Designing an antibody Fv against an AsnC family regulator

The target is an AsnC family transcriptional regulator from Chloroflexota.

Target sequence: MSVKAFILITTKVGKSREVLSRLSEIDSIEAVDSVLGPYDIIAIARANDVNSIGDLVPSMIHPIDGVDRTTTCLSVQKD

Starting Fv, with each chain numbered sequentially: VH: EVQLVQSGAEVKKPGASVKVSCKASGYTFTSFFLYWVRQAPGQGLEWIGEILPYSGKTNFNEKFKSRATLTVDTSTSTAYLELSSLRSEDTAVYYCARFGKKFYWGQGTLVTVSS VL: DIQMTQSPSSLSASVGDRVTITCKASQNIYRPLAWFQQKPGKAPKGLIYSASTLESGVPSRFSGSGSGTDFTLTISSLQPEDFATYYCQQGLTLPLTFGQGTKVEIK

Predicted structure:
């Protein structure tokens, strides 16, 4: 796995627990945390290439009931 | 060593109800959706619904929504499926499962509905 | 509801054969597609998720491909323990739905 991203997620009111549980089912999501601040959840994703990260969001994250907005931040730090 | 252990086989008459249990171990029971799936003899797999034990949130296949009840007892890490108004076509093996990066299935519970 | 259609419904093959099973979704499901193996009298066993990711412990002769509506499970060299029924399952939207199954039998 060569590409890492931080996916910053806001959820609909009362839905953060369900979204967190759904995210934990996804293969390319290494870690998920509930956070305080302008976002509700931060997920760490890893995939073989940038296109796979780009496909993850519309194909597996946005369909989750309760996801409001996402922002994807690609890591530029070497692993 | 995630395990889902289900209750034993049941024989019921049409119109009765059945309650199948699924005891979970080896993971944080409250943090993952638990799924219920059935399989009629010689047939494919059919999703009944799901429950998140943390909140009790459920989602159902509309086919079963009026007759199925999903509950949990978090003190015993046990989930329950209750299906009412049984018909002969409800004869099936009922499975609990946890989906995700790895799939865990209970051993199945045969429910036979016959007059 | 999203219908999942498998082809073929059954096939006969010999040990060592390359086997290909297809699964077609009634609408675009992107990538949340799983493959399960089931032997008579047993619960299903997961093989592949997210269309192409092998579950840990699954032999490398199994592979999955596809996205959108057309998906494929391939067994590169069939082994005696692979005679079973195979199901695809979409995980995009509720209700979760399965293909009707493909029975792989010994020739």
């Amino acid at each position: 796995m060569s590409v890492k991203a931080f996916i910053l997620i806001t959820t609909k009111v009362g839905k953060s627990r369900e979204v967190l549980s759904r995210l934990s089912e996804i293969d390319s999501i290494e870690a998920v945390d509930s956070v305080l601040g302008p976002y509700d959840i931060i997920a760490i994703a890893r995939a073989n290439d940038v296109n796979s990260i780009g496909d993850l969001v519309p194909s597996m994250i946005h369909p989750i009931d309760g996801v409001d907005r996402t922002t994807t931040c690609l890591s530029v730090q070497k692993d | 060593e995630v395990q889902l252990v289900q209750s034993g086989a049941e024989v019921k008459k049409p119109g009765a109800s059945v309650k199948v249990s699924c005891k979970a171990s080896g993971y944080t029971f409250t943090s993952f959706f638990l799924y219920w799936v059935r399989q009629a003899p010689g047939q494919g797999l059919e999703w009944i619904g799901e429950i998140l034990p943390y909140s009790g949130k459920t989602n159902f296949n509309e086919k079963f929504k009026s007759r199925a009840t999903l509950t949990v007892d978090t003190s015993t890490s046990t989930a329950y499926l209750e299906l009412s108004s049984l018909r002969s076509e409800d004869t099936a093996v009922y499975y609990c499962a946890r989906f995700g990066k790895k799939f865990y299935w209970g051993q199945g519970t045969l429910v036979t509905v016959s007059s | 509801d999203i219908q999942m259609t498998q082809s073929p419904s059954s096939l006969s093959a010999s040990v060592g054969d390359r086997v290909t099973i297809t699964c077609k979704a009634s609408q675009n499901i992107y990538r949340p597609l799983a493959w399960f193996q089931q032997k008579p009298g047993k619960a299903p066993k997961g093989l592949i998720y997210s269309a192409s990711t092998l579950e840990s412990g699954v032999p490398s002769r199994f592979s999955g491909s596809g996205s959108g509506t057309d998906f494929t499970l391939t067994i590169s060299s069939l082994q005696p323990e692979d005679f079973a029924t195979y199901y695809c399952q979409q995980g995009l939207t509720l209700p979760l739905t399965f293909g009707q199954g493909t029975k792989v039998e010994i020739k």

Every structure and binding outcome here is a computer prediction, not a measurement.

1. VL P32, in CDR-L1, rests against target M60. What does the replacement P32Y do? Prediction: the design ranks higher and becomes the working design. Y32 still lies against M60 and adds a hydrogen bond to its backbone. Proline has no hydrogen to donate, so the gain probably comes from a residue that can both cover the methionine and bond to the main chain.

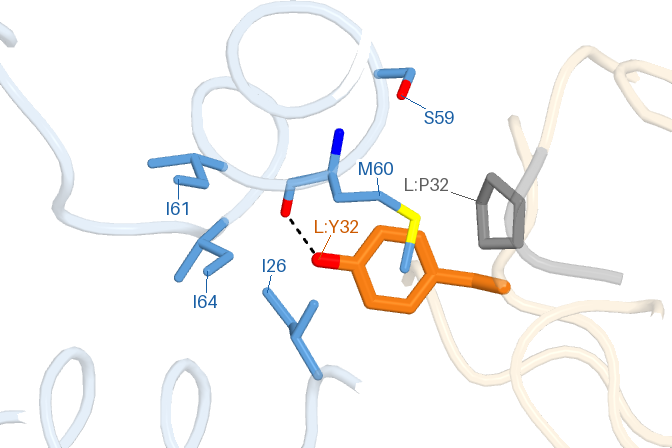
VL P32Y near target I26, S59, M60, I61 and I64, with the old side chain gray, the new one orange and target residues blue. These views use one predicted model apiece and draw its polar contacts as dashes; the text counts only contacts that most of the models share.

2. VH S55 in CDR-H2 and VL L96 in CDR-L3 make no lasting target contact, while VH F99 in CDR-H3 grazes target E25. How do VH S55D, VH F99H and VL L96Y fare together? Prediction: they rank higher, and all three are carried forward. H99 presses against E25 and hydrogen bonds to it, Y96 hydrogen bonds to target R22, and D55 just reaches target R17. Polar partners plausibly suit this charged helix better than greasy side chains do, though no single replacement can take the credit.

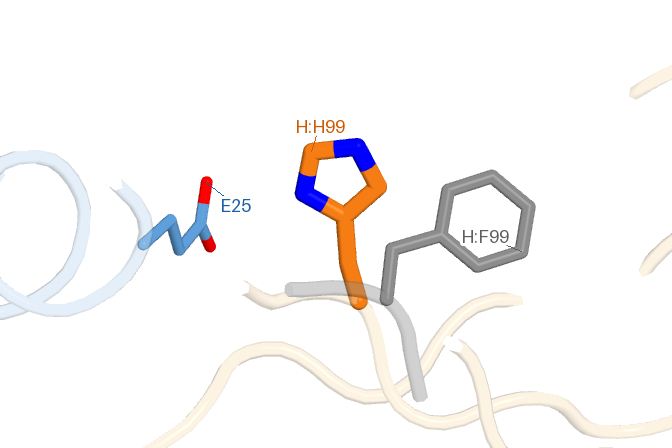
VH F99H beside target E25.

3. VL L92, in CDR-L3, lies against P63 in a target loop. Does L92R change anything? Prediction: the ranking is about the same, and the working design keeps leucine. R92 also lies against P63. Its carbon stem may stand in for leucine, while its charge finds no partner.

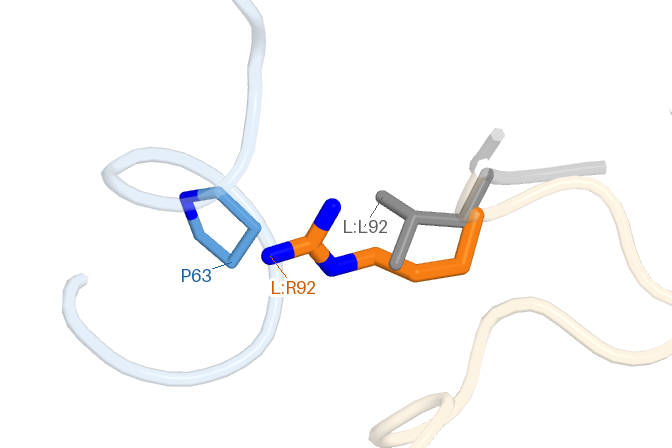
VL L92R beside target P63.

4. VH F32, in CDR-H1, brushes target S24. What comes of adding a hydroxyl with F32Y? Prediction: the design ranks about level, so phenylalanine stays. Y32 brushes target S21 instead and forms no hydrogen bond with the target. One glancing contact seems simply to have been traded for another.

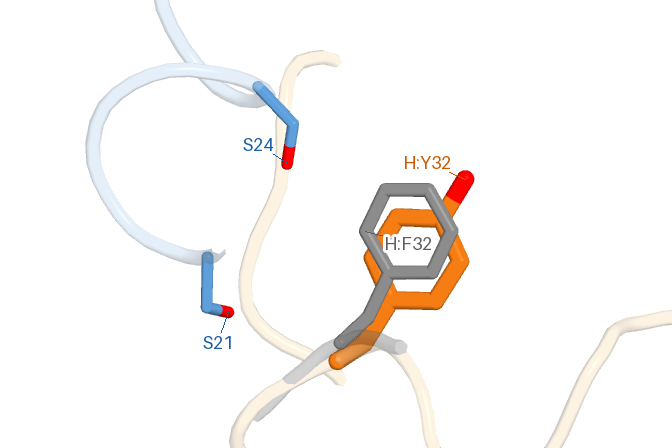
VH F32Y near target S21 and S24.

5. VH E50, in CDR-H2, forms a salt bridge with target R22. What happens when E50R reverses the charge? Prediction: the design ranks higher, and R50 joins the working design. It forms a salt bridge with target E18, and the backbone of VL G91 gains a hydrogen bond to R22. These new bonds apparently outweigh both the lost bridge and the closeness of R50 to the positive R22. A helix bearing both charges offers more than one way to pair.

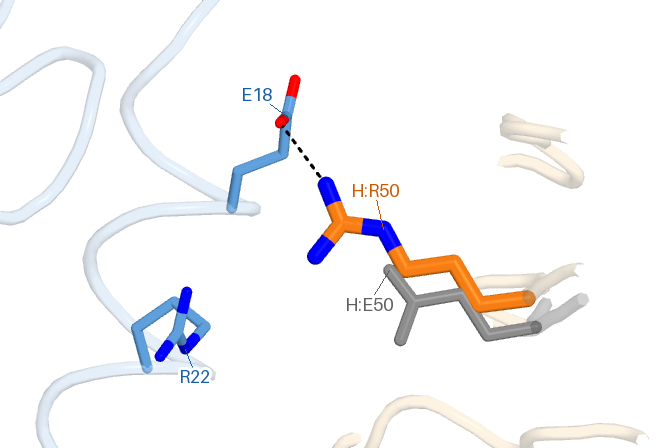
VH E50R with target E18 and R22.

6. VH L52, also in CDR-H2, sits against target R17. How does a further arginine, L52R, fare? Prediction: it ranks far lower and is dropped. The model cannot place the binder reliably, so there are no new contacts to read. A long positive side chain next to target R17 and VH R50 may bring both repulsion and crowding.

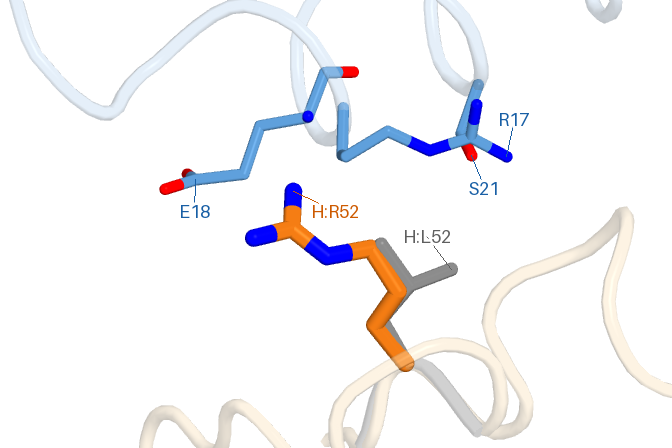
VH L52R overlaid on the earlier design's pose, near target R17, E18 and S21.

7. VL Y32 covers target M60 and bonds to its backbone, while VL Y49, a framework residue, touches and hydrogen bonds to target D27. What follows from shrinking both, with Y32H and Y49V? Prediction: the pair ranks far higher and enters the working design. H32 preserves the contacts with M60, and V49 touches D27 without the hydrogen bond. Elsewhere, VL R31 gains a salt bridge with target D55 and a backbone-to-backbone hydrogen bond with target S59. VH Y35 now presses on target E25, while VH K101 loses contact with target I26. Smaller side chains may let CDR-L1 settle against the target, but the share of each replacement is unknown.

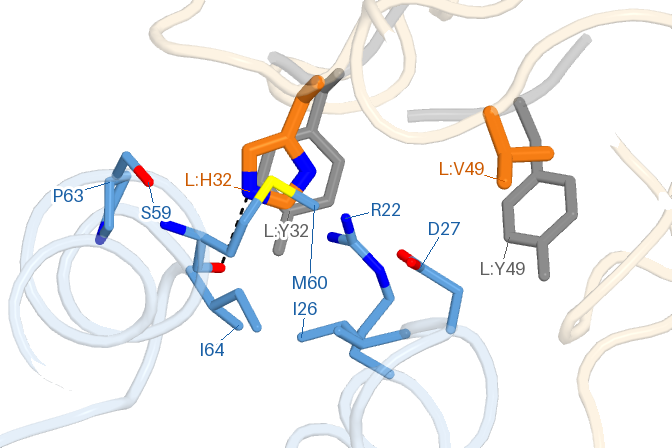
VL Y32H and Y49V among target R22, I26, D27, S59, M60, P63 and I64.

8. VL R31 now pairs with target D55, hydrogen bonds to S59 through backbone and side chain, and lies against M60. What is the effect of the neutral replacement R31Q? Prediction: the design falls far lower, with no dependable pose, and arginine is retained. Glutamine can hydrogen bond but is shorter and cannot form a salt bridge, which suggests that charge and reach matter here.

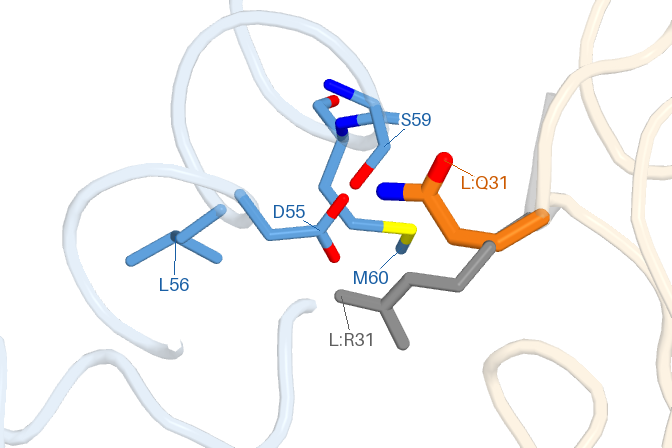
VL R31Q overlaid on the earlier design's pose, near target D55, L56, S59 and M60.

9. VH Y54, in CDR-H2, lies against target R17 and hydrogen bonds to it. The backbone of VL G91 bonds to target R22, and VL L92 touches target P63. Where do VH Y54Q, VL G91Q and VL L92G leave the design? Prediction: it ranks far lower and is set aside. Its placement on the target is uncertain. Losing the ring at R17, crowding the glycine site or uncovering P63 could each contribute, and this design cannot separate them.

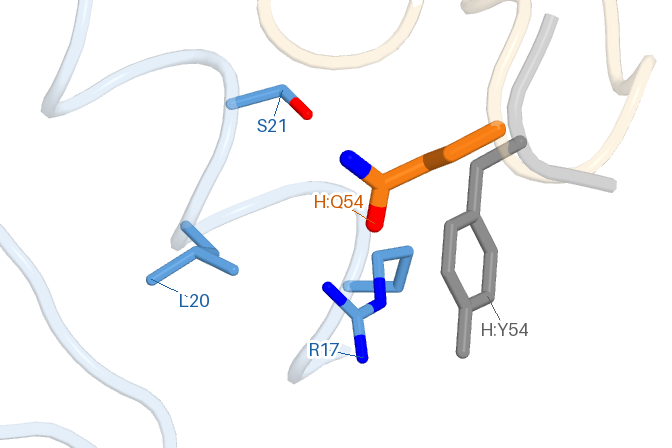
VH Y54Q overlaid on the earlier design's pose, near target R17, L20 and S21.

10. VH L52 at this point contacts target R17 and S21. Does its isomer, introduced by L52I, behave differently? Prediction: the design ranks lower, so leucine remains. I52 only skims S21 and no longer rests on R17. The hydrogen bonds from the VH S31 backbone to target S21 and from VH K101 to the target I29 backbone also disappear. Isoleucine branches nearer the main chain, so shape seems to matter here even when size and greasiness are unchanged.

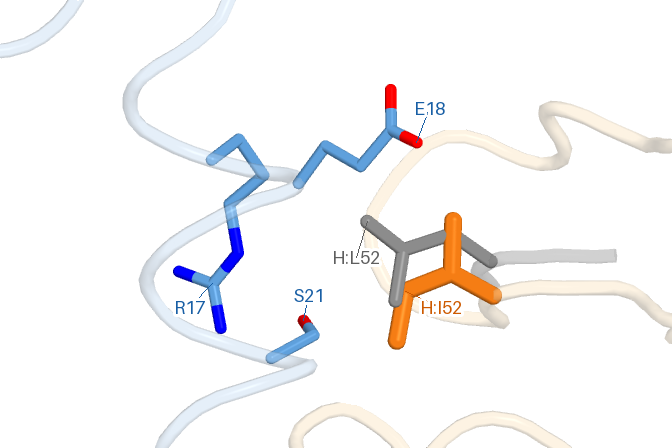
VH L52I near target R17, E18 and S21.

11. VH F33, in CDR-H1, lies across target E18, S21 and R22. How does F33R do in this charged setting? Prediction: it ranks far lower and is not kept. The binder adopts a different pose, in which R33 forms a salt bridge with target D27. The flat ring probably seats the binder on the helix in a way that a flexible positive side chain cannot. A new salt bridge means little if the surrounding interface is rearranged.

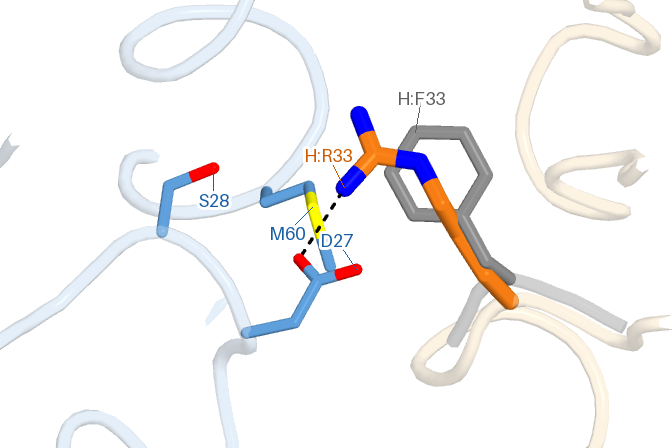
VH F33R near target D27, S28 and M60, with the old binder overlaid on the new pose.

12. VH L52 contacts target R17 and S21, VH H99 bonds to target E25, and VL R31 engages target D55, S59 and M60. What do VH L52T, VH H99Y and VL R31I do in combination? Prediction: the result ranks far lower, and the working design stands. The pose shifts, leaving T52 on target S59, Y99 on D27 and I31 faintly touching E30. VH S31, F32 and F33 lose their contacts with target S21, S24 and E18, respectively. Single replacements at VH 52 and VL 31 also rank lower, so those sites are suspects, but the blame cannot be divided.

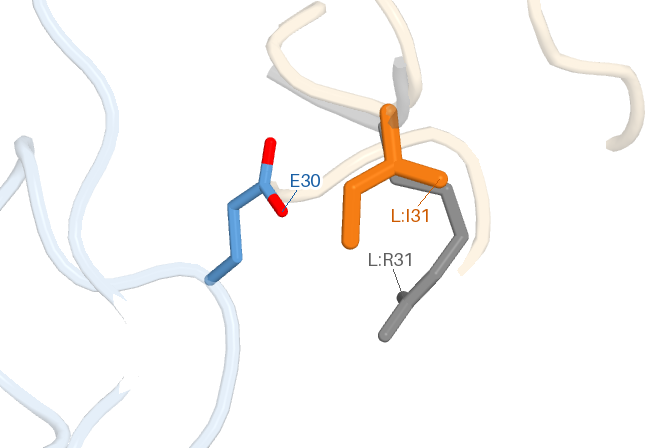
VL R31I near target E30, with the old binder overlaid on the new pose.

13. VH H99 touches and hydrogen bonds to target E25. What happens when H99N removes the ring? Prediction: the ranking hardly moves, and histidine stays. N99 makes the same contacts with E25. A compact hydrogen bond donor appears to be enough here, whether aromatic or not.

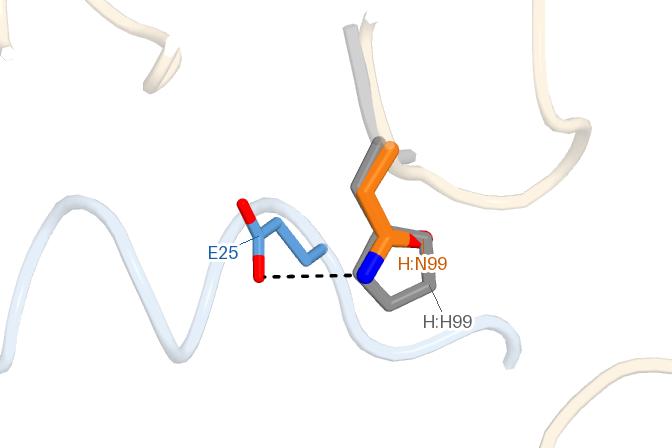
VH H99N beside target E25.

14. VH F32 now rests on target S24, and VH Y54 both touches and bonds to target R17. How do F32H and Y54L compare? Prediction: together they rank lower, and neither is adopted. H32 only grazes S24, L54 touches R17 without a hydrogen bond, and VH L52 loses contact with target S21. VH D55 gains a salt bridge with R17, but this apparently fails to offset the looser fit along the helix. Either replacement could be responsible.

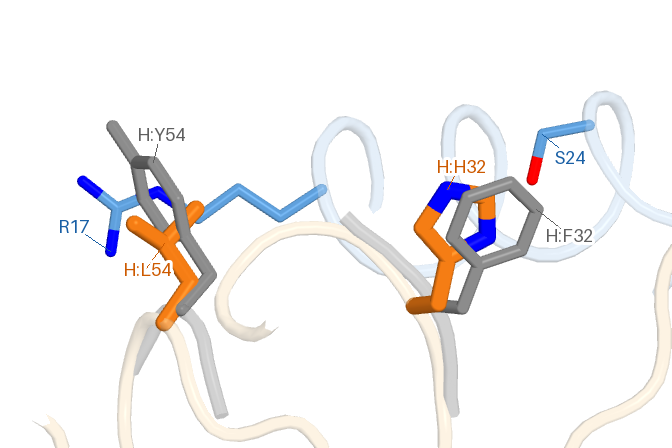
VH Y54L and F32H near target R17 and S24.

15. VH L52 sits on target R17 and S21, and VL Y30 in CDR-L1 covers target S59 and P63. VL S50 in CDR-L2 hydrogen bonds to target D27 and touches M60. What is the outcome of VH L52M, VL Y30N and VL S50D? Prediction: the design ranks far lower and is discarded. No trustworthy pose emerges. An aspartate facing D27 might be repelled, but the lost tyrosine ring or the altered shape at VH 52 could matter as much.

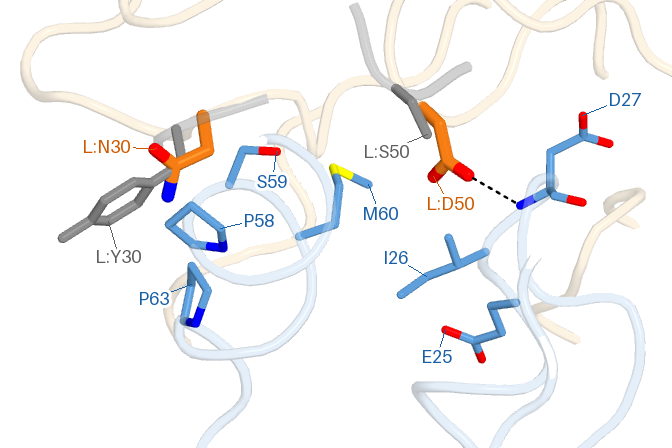
VL S50D and Y30N overlaid on the earlier design's pose, near target E25, I26, D27, P58, S59, M60 and P63.

The best overall is design 7, which ranks far higher than the start and has a confidently predicted interface. It carries VH E50R, S55D and F99H with VL P32H, Y49V and L96Y.

Final sequence: VH: EVQLVQSGAEVKKPGASVKVSCKASGYTFTSFFLYWVRQAPGQGLEWIGRILPYDGKTNFNEKFKSRATLTVDTSTSTAYLELSSLRSEDTAVYYCARHGKKFYWGQGTLVTVSS VL: DIQMTQSPSSLSASVGDRVTITCKASQNIYRHLAWFQQKPGKAPKGLIVSASTLESGVPSRFSGSGSGTDFTLTISSLQPEDFATYYCQQGLTLPYTFGQGTKVEIK

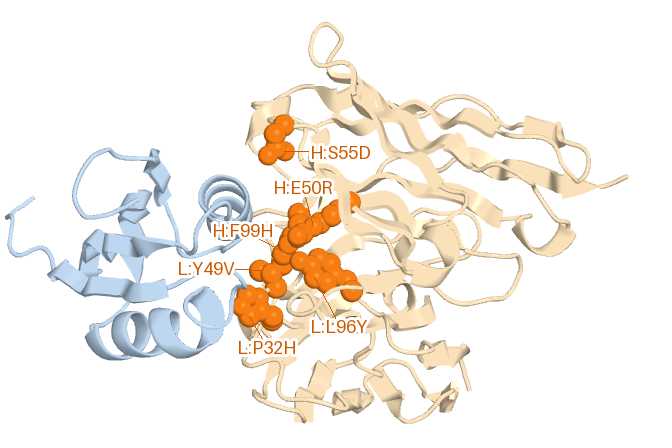
The final complex, with the target pale blue, the binder pale orange and side chains that differ from the start as orange spheres.

What does this target want from a binder? Along its helix from R17 to E25, the predictions favor close-fitting side chains mixed with polar partners. These are phenylalanine at VH 33, leucine at VH 52, arginine at VH 50 for target E18, and histidine or asparagine at VH 99 for target E25. The favored design also keeps VH Y54 on target R17 and meets target R22 with VL Y96 and the VL G91 backbone, though these positions are only changed in groups.

Around target D55, S59 and M60, the predictions favor arginine at VL 31 and a hydrogen-bonding ring at VL 32, best as histidine in company with valine at VL 49. VL S50 and T53 supply neutral hydroxyls to target D27. VL 92 tolerates leucine or arginine, and VH 32 phenylalanine or tyrosine.

The predictions argue against arginine at VH 33 or VH 52, isoleucine at VH 52, and removing the charge at VL 31. More tentatively, they discourage an acid facing target D27 and the loss of the tyrosines at VH 54 and VL 30.